Mutating a minibinder against a CoiA family protein

The target is a competence protein of the CoiA family from Alistipes, possibly a single domain of it: MNNSSNKDQHYALDSSGNIRHIKDANPSNDEFFCLFCHRQMIAKQGKIRQWHFAHKALSPNCSYESYLHSLAKLLILQKLRSEQPFGVEIKVPFTCKNKETCIWYEDSFDESCNWTGYKNYDLKKFYNTFEVEAFYDNFRADILLSNSIKKLEFNL

We start from this 65-residue minibinder: NDDDDLRLRGEVYDRRNDDGELESVWSLEVYEGGDRLVVFESARPVSEEELEADPEERLLSFLRN

Predicted complex (target, then binder):
């Protein structure tokens, strides 16, 4: 069973500013930087310990939680800027409205069935501009999606 | 195969604001490789009109506006 206390960083920024997984890192041809603090990282690719990035020097203001927040923001931005749809599964309640089409409904029940489910929505159908750590008016957003009419912002 | 392990799940939930009144916000859970990385929240609450609509219409209204 895997130990969840392992807090090794498996992603870093390369010299071009792109997110790089440790498995795809070539330290002889590139330099790496922390996703949060932007200080230099060393690619640890030995044979004993699982491959990871480590800070080259002590970074007391860089926590694993801050790294995860930065990682999540950058992965979201990367997907938003790609050609792929940006799907979000939204939890919604359902009421079964036609028992003749519901294979799980039994004839012995005379009540509507209700449950919670997920519907998937592509946010790229609604927004065309995407930013990370955005500033507008008097607000700051960790992730900002916008169009000519409205803004959708997410914060920690 | 989808080379993207990133998954996003959302939910509208209720919280109390500084005035003690209930308001509803979107939460956005971010997963990578099956692990939950973080939870974001929308900066703005869901309006009363949106709360009274069908849940699907509520989401679509939020996304469109």
């Amino acid at each position: 069973m895997n130990n969840s206390s392992n807090k090794d960083q498996h992603y870093a920024l390369d010299s071009s500013g792109n997110i790089r997984h440790i498995k795809d890192a070539n330290p002889s041809n590139d330099e790496f930087f922390c996703l949060f603090c932007h200080r230099q990282m060393i690619a640890k690719q030995g044979k004993i310990r699982q491959w990871h990035f480590a800070h080259k020097a002590l970074s007391p203001n860089c926590s694993y939680e801050s790294y995860l927040h930065s990682l999540a923001k950058l992965l979201i931005l990367q997907k938003l800027r790609s050609e792929q749809p940006f799907g979000v599964e939204i939890k919604v309640p359902f009421t079964c409205k036609n028992k003749e089409t519901c294979i799980w409904y039994e004839d012995s029940f005379d009540e509507s069935c209700n449950w919670t489910g997920y519907k998937n929505y592509d946010l790229k159908k609604f927004y065309n501009t995407f930013e990370v750590e955005a500033f507008y008016d008097n607000f700051r957003a960790d992730i900002l999606l916008s169009n000519s009419i409205k803004k959708l912002e997410f914060n920690l | 195969n989808d080379d993207d392990d990133l998954r996003l799940r959302g939910e509208v939930y209720d919280r109390r604001n500084d005035d003690g009144e209930l308001e509803s916000v979107w939460s956005l859970e971010v997963y990578e490789g099956g692990d939950r990385l973080v939870v974001f929240e929308s900066a703005r609450p869901v309006s009363e009109e949106e709360l009274e609509a069908d849940p699907e219409e509520r989401l679509l209204s939020f996304l469109r506006n």

Every structure and effect here comes from computed predictions, and none has been measured.

Step 1. G10R+F40E: binding is predicted to deteriorate versus the starting design. G10, in the binder's first strand, makes backbone hydrogen bonds with target E89 and K91. F40, in its third strand, nestles among target residues including A72, I143, F154 and L156. The variant cannot be placed reliably. Arginine may disturb the strand pairing, and glutamate may be costly to bury, but this step cannot separate the two.

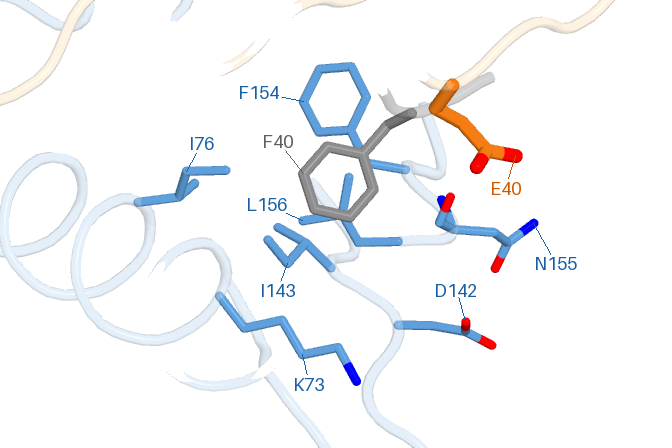
F40E beside target K73, I143, F154 and L156, with the old side chain gray, the new one orange and target residues blue. Each close-up shows one of several predicted models, with close polar atoms joined by dashes; the description keeps to bonds found in a majority of the models.

Step 2. The likely effect of R44H is that predicted binding gets neither stronger nor weaker. Binder R44, on the third strand, forms a salt bridge with target E153, which the shorter, mostly uncharged histidine only grazes. That bridge seems to contribute little, and we keep the starting design.

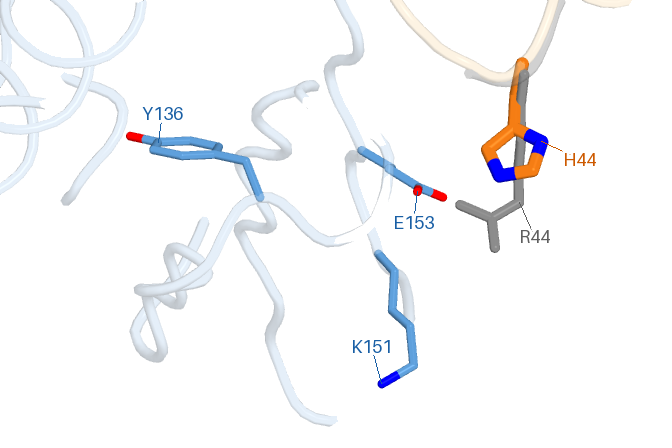
R44H with target Y136, K151 and E153.

Step 3. Our model estimates that L37N+V39L diminishes binding. On the binder's third strand, L37 rests against L71 and A72 of a target helix, while V39 hardly reaches target L156. With no dependable pose for the variant, we can only infer a cause: polar asparagine may suit that nonpolar patch poorly, or the larger leucine at 39 may crowd its neighbors. Neither mutation is kept.

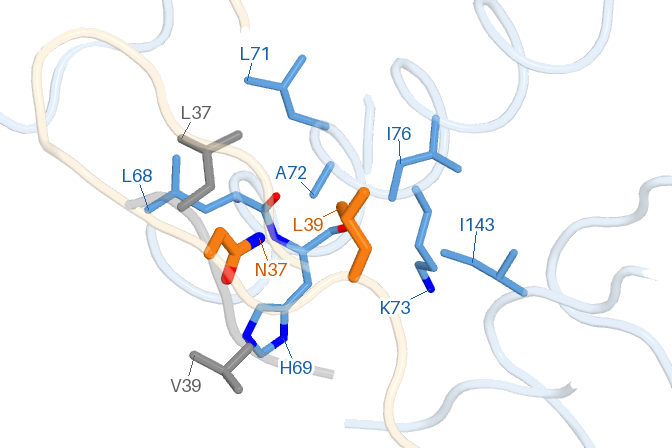
L37N+V39L laid onto the earlier design's pose, near target L68, L71 and A72.

Step 4. For F62I, the computed effect is neutral for binding. F62, in the binder's second helix, lies against target L152 and hydrogen bonds through its backbone to target K150. Isoleucine stays hydrophobic, which may be enough, but the variant's placement is uncertain, so we cannot say that those contacts survive. We retain phenylalanine.

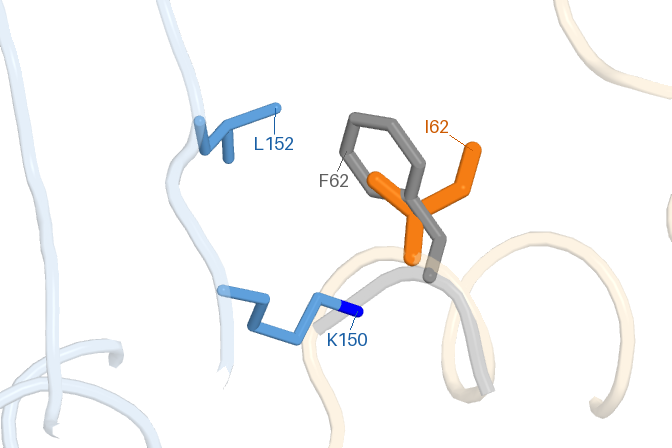
F62I with target K150 and L152.

Step 5. The E11D+L37V variant, set against the best design so far, is predicted to be an equivalent binder. Shortening E11 on the binder's first strand removes its salt bridge to target K91, and valine at 37 meets target L68 in place of L71 and A72. Elsewhere, binder S42 gains contact with target F154, while polar links to target Y11, K91 and E153 drop away. These changes may be minor or may offset each other. The starting design stays.

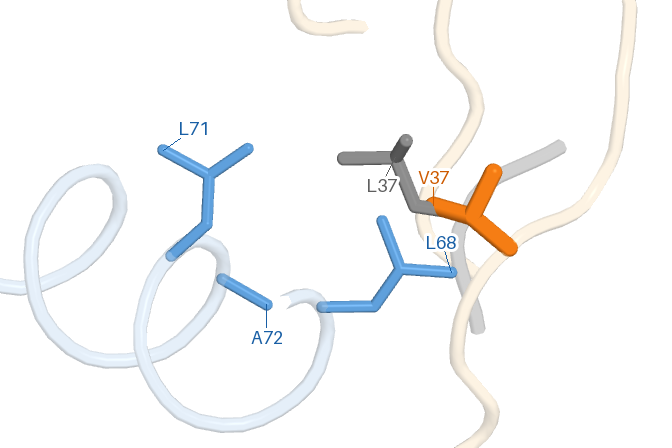
L37V with target L68, L71 and A72.

Step 6. R44K: modelled binding holds steady versus the best design so far. Lysine preserves the positive charge, yet loses the salt bridge to target E153 and finds no lasting partner. As with histidine, the bridge looks dispensable, and the mutation is not carried forward.

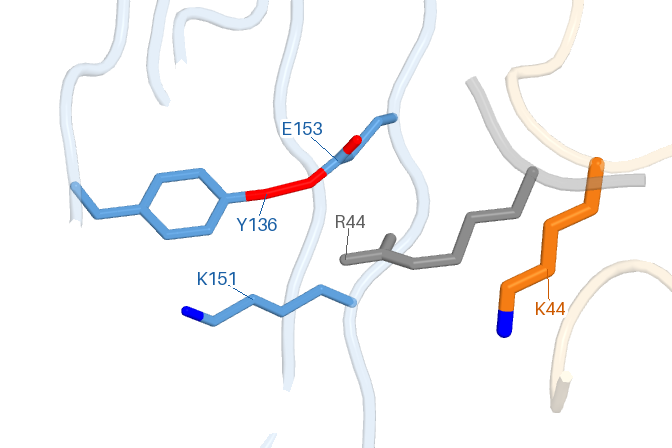
R44K with target Y136, K151 and E153.

Step 7. The expected effect of E56D is that binding gets stronger. From the binder's second helix, both glutamate and aspartate lie against target K119 and form a salt bridge with it. Binder L60 loses contact with target Y121, and binder F62 loses its backbone hydrogen bond to target K150, so the contacts do not explain the gain. Perhaps the shorter side chain gives up less freedom to make the same charge pair. This becomes the best design so far.

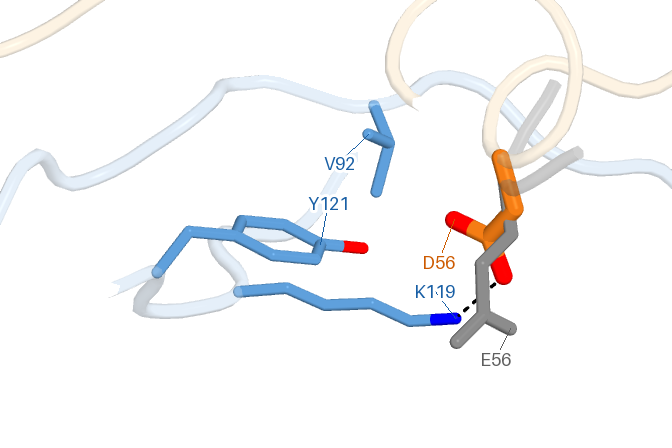
E56D with target V92, K119 and Y121.

Step 8. Our model estimates that R9L+V38L does not change binding. On the binder's first strand, leucine at 9 gives up arginine's salt bridge to target E89 and its contact with target Y118. On the third strand, leucine at 38 still covers target H69, A72 and L156, though no longer L68. Hydrogen bonding to the backbone of target E153 passes from binder A43 to S42. The interface appears to absorb the pair without benefit, and we keep neither.

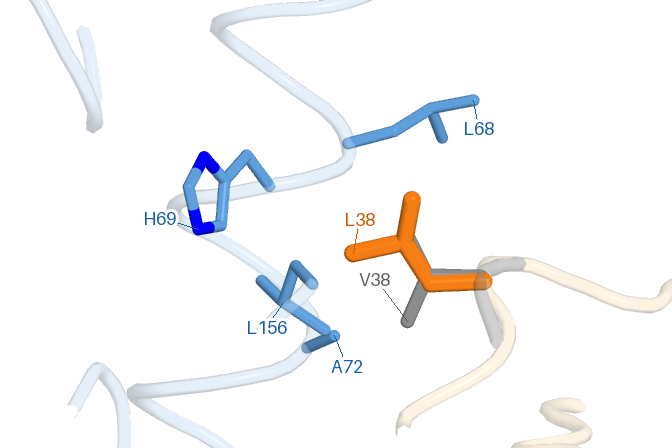
V38L with target L68, H69, A72 and L156.

Step 9. For E11F+L63F, the predicted effect is neutral for binding. Phenylalanine at binder position 11 still leans on target K91 but cannot form the salt bridge. Binder L63, in the second helix, touches target L123, F126 and Y127, with backbone hydrogen bonds to Y127 and K150. Its replacement loses those bonds and sits against target Y127 and L152. Nonpolar contact may compensate for the lost polar links, but the pair is not adopted.

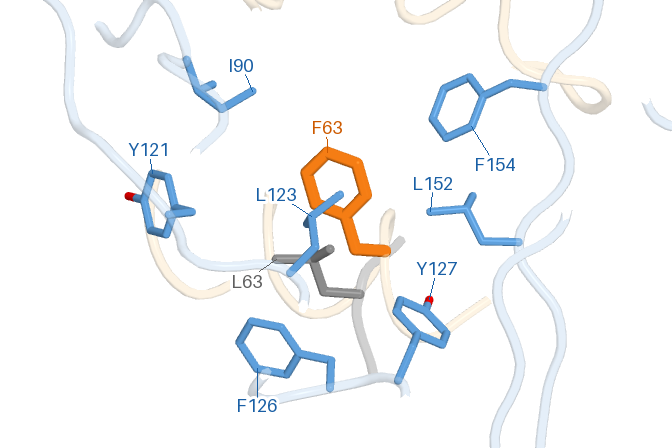
L63F with target L123, F126, Y127 and L152.

Step 10. The E11Y+E32M variant is computed to bind about as well as the best design so far. The binder's new tyrosine touches target K91 without a salt bridge. On the second strand, methionine at 32 preserves glutamate's contacts with the target's Y11 and L75 but loses the hydrogen bond to that tyrosine. Binder F62 regains its backbone bond to target K150. Neither negative charge seems essential, and the design stays as it is.

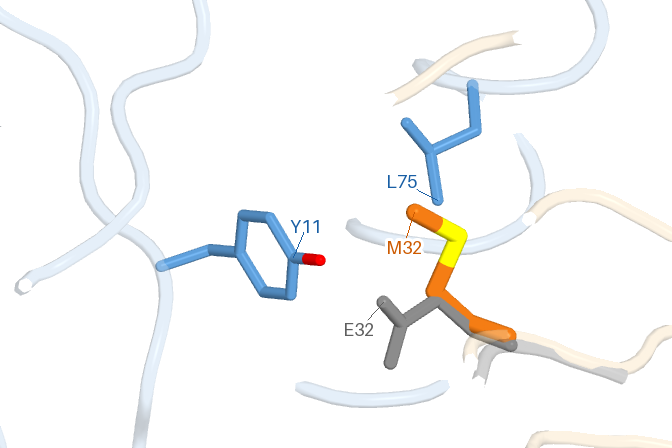
E32M with target Y11 and L75.

Step 11. G10R: binding is predicted to deteriorate versus the best design so far. Binder G10 pairs with the target strand at E89 and K91, whereas the arginine variant has no trustworthy pose. A long, positive side chain may be hard to accommodate where the backbones meet, close to a target lysine. This mutation could thus account for step 1, leaving the effect of F40E unknown.

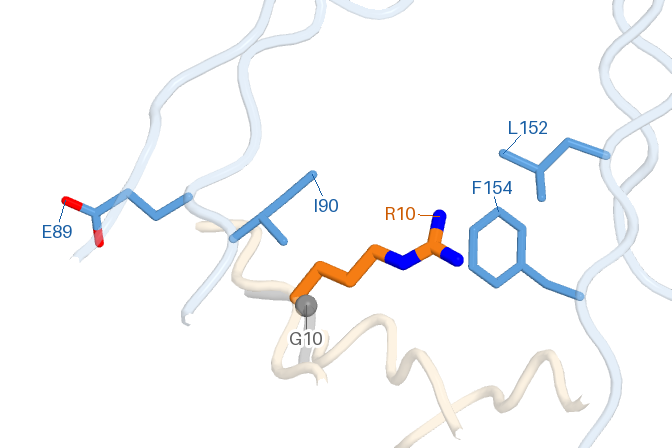
G10R with target E89, I90, L152 and F154.

Step 12. The likely effect of V38R is that modelled binding gets weaker. Arginine retains valine's contacts with target L68, H69, A72 and L156, and adds a salt bridge to target E65 and a hydrogen bond to its backbone. The contacts alone therefore do not explain the loss. One possibility is that stripping water from a charged group beside this largely nonpolar patch costs more than the new bonds return. That would fit the tolerance of leucine in step 8. Valine stays.

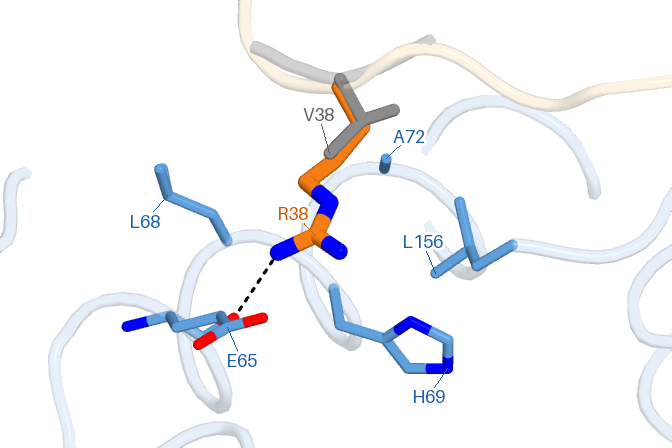
V38R with target E65, L68, H69, A72 and L156.

Step 13. Our model estimates that L63F alone leaves binding unchanged. The ring keeps leucine's contacts with target L123, F126 and Y127 and also reaches Y121. However, backbone hydrogen bonds to target Y127 and K150 disappear, as does some packing against target H69 and A72. Together with step 9, this suggests that the site accepts either hydrophobic residue without rewarding extra size. We keep leucine.

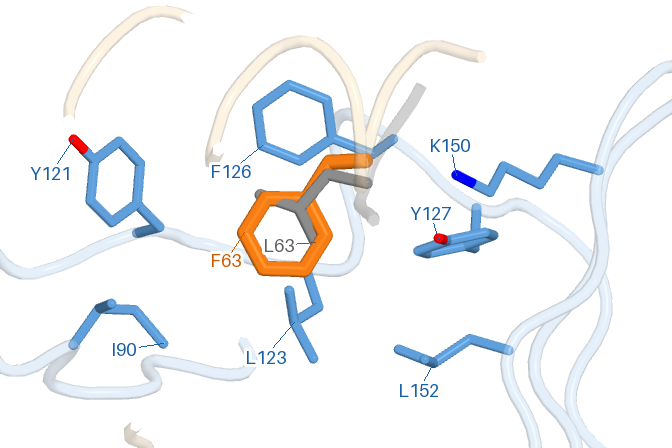
L63F with target Y121, L123, F126 and Y127.

Step 14. For G10E, the computed effect is neutral for binding. The pose shifts, and binder position 10 trades its backbone bonds with target E89 and K91 for a salt bridge to target K79 and contact with F86, G87 and V88. Binder L6 moves from target K79 to Y11 and L71, and binder V12 reaches target V88. So glycine is not the only option at 10. Glutamate may be tolerated because it can pair with a lysine that would repel arginine. It is not carried forward.

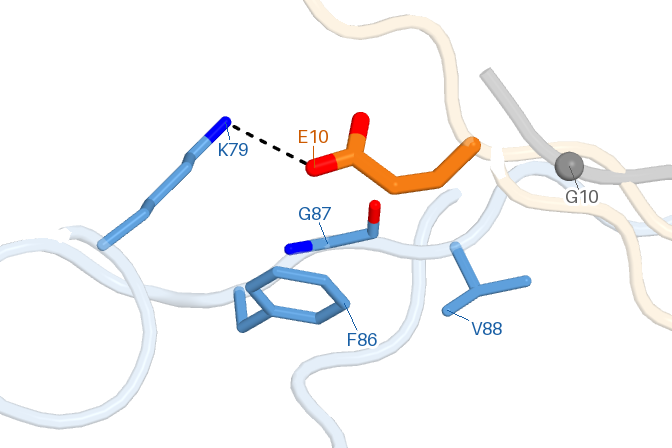
G10E with target K79, F86, G87 and V88, the old binder laid onto the new pose.

Step 15. The G10R+D56E variant, set against the best design so far, is predicted to be a far weaker binder. It alters both the glycine paired with target E89 and K91 and the aspartate bridging to target K119, and no reliable pose emerges. G10R is unfavorable alone, and D56E undoes the gain of step 7, so the large drop plausibly reflects both. We discard the pair.

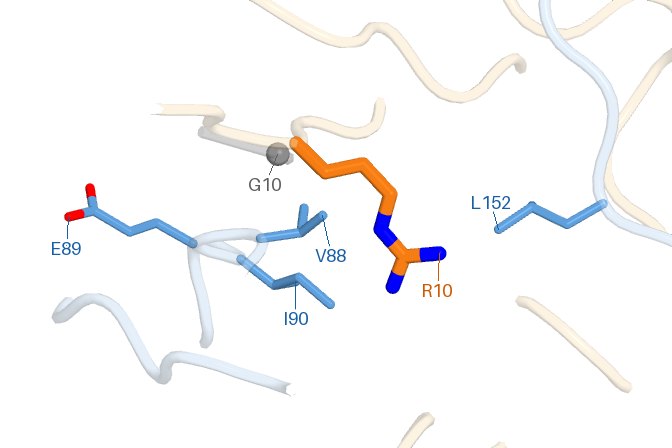
G10R with target V88, E89, I90 and L152.

Step 16. A43L: predicted binding improves over the best design so far. A43, on the binder's third strand, touches target E153 and pairs with its backbone, while leucine makes no persistent target contact. Around it, binder S42 gains a hydrogen bond to that same backbone, and binder W26 gains contact with target L123 and L152. Binder P55 and L63 lose touch with target V92 and L123, respectively. The benefit is probably indirect, perhaps through a better seating of the binder's sheet. We carry A43L forward alongside E56D.

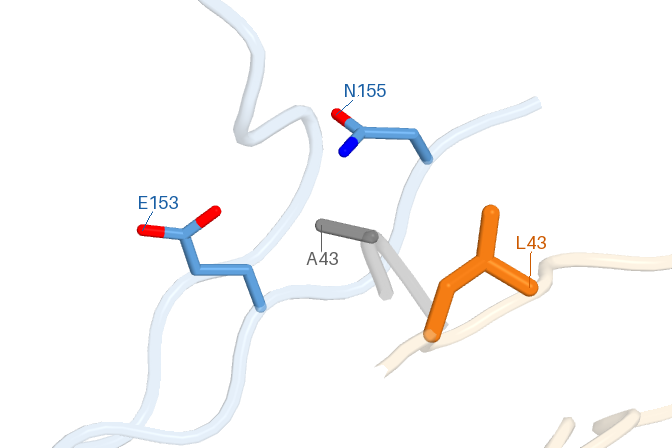
A43L with target E153 and N155.

Step 17. The expected effect of L8S+L37V is that binding gets much stronger. L8, on the binder's first strand, lies against target I76, F86 and V88 and pairs with the backbone of E89. Serine instead hydrogen bonds to target K79, while valine at 37 exchanges target L71 and A72 for L68. The pose shifts: binder L6 settles against target Y11 and L71, binder V12 meets target V88, and binder R7 loses its salt bridge to target E89. The smaller side chains may let the sheet slide into a better fit. Neither mutation is tested alone, and similar contact changes bring no gain in step 14, so the credit belongs to the pair. We keep both.

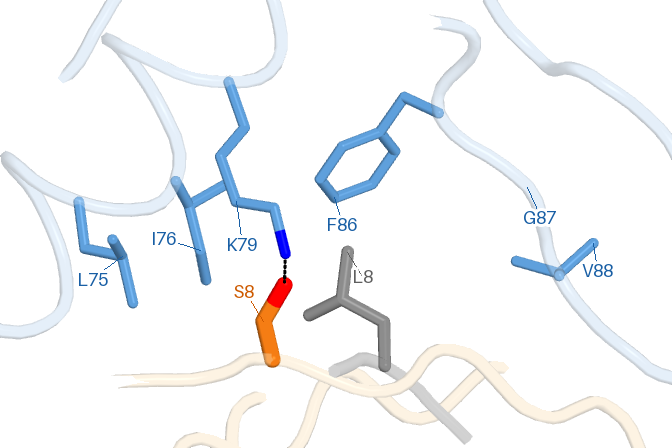
L8S with target I76, K79, F86 and V88.

The best design overall carries L8S+L37V+A43L+E56D. Its interface is modelled with confidence, and it is predicted to bind far better than the starting design: NDDDDLRSRGEVYDRRNDDGELESVWSLEVYEGGDRVVVFESLRPVSEEELEADPDERLLSFLRN

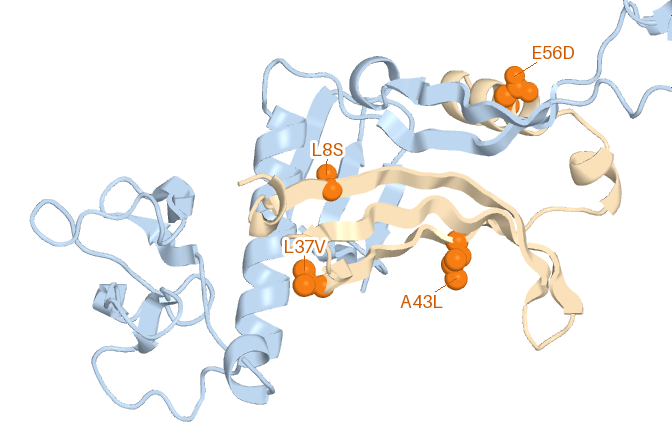
The final complex, with the target pale blue, the binder pale orange and the side chains changed by L8S+L37V+A43L+E56D as orange spheres.

What, then, does this target want from a binder? The predictions favor a hydrophobic sheet face held at its edges by backbone pairing, from binder G10 and V12 to target E89 and from binder E41 to target N155. Binder F40 sits among target A72, I76, I143 and L156, while binder W26 and L28 cover the area around target F154. Aliphatic side chains at binder positions 6, 30, 37 and 38 line the target helix from L68 to I76. The binder's second helix adds L59, L60, F62 and L63 against the patch formed by target Y121, F126 and L152. Many of these roles rest on modelled contacts alone.

Around that core, the predictions favor a short acidic residue at binder position 56 facing target K119, leucine at 43, and a small polar serine at 8 together with valine at 37. They show little preference for salt bridges from binder positions 9, 11 and 44, or for a larger ring at 63. They argue against arginine at 10 or 38 and, less certainly because those mutations come only in pairs, against glutamate at 40 or asparagine at 37 with leucine at 39.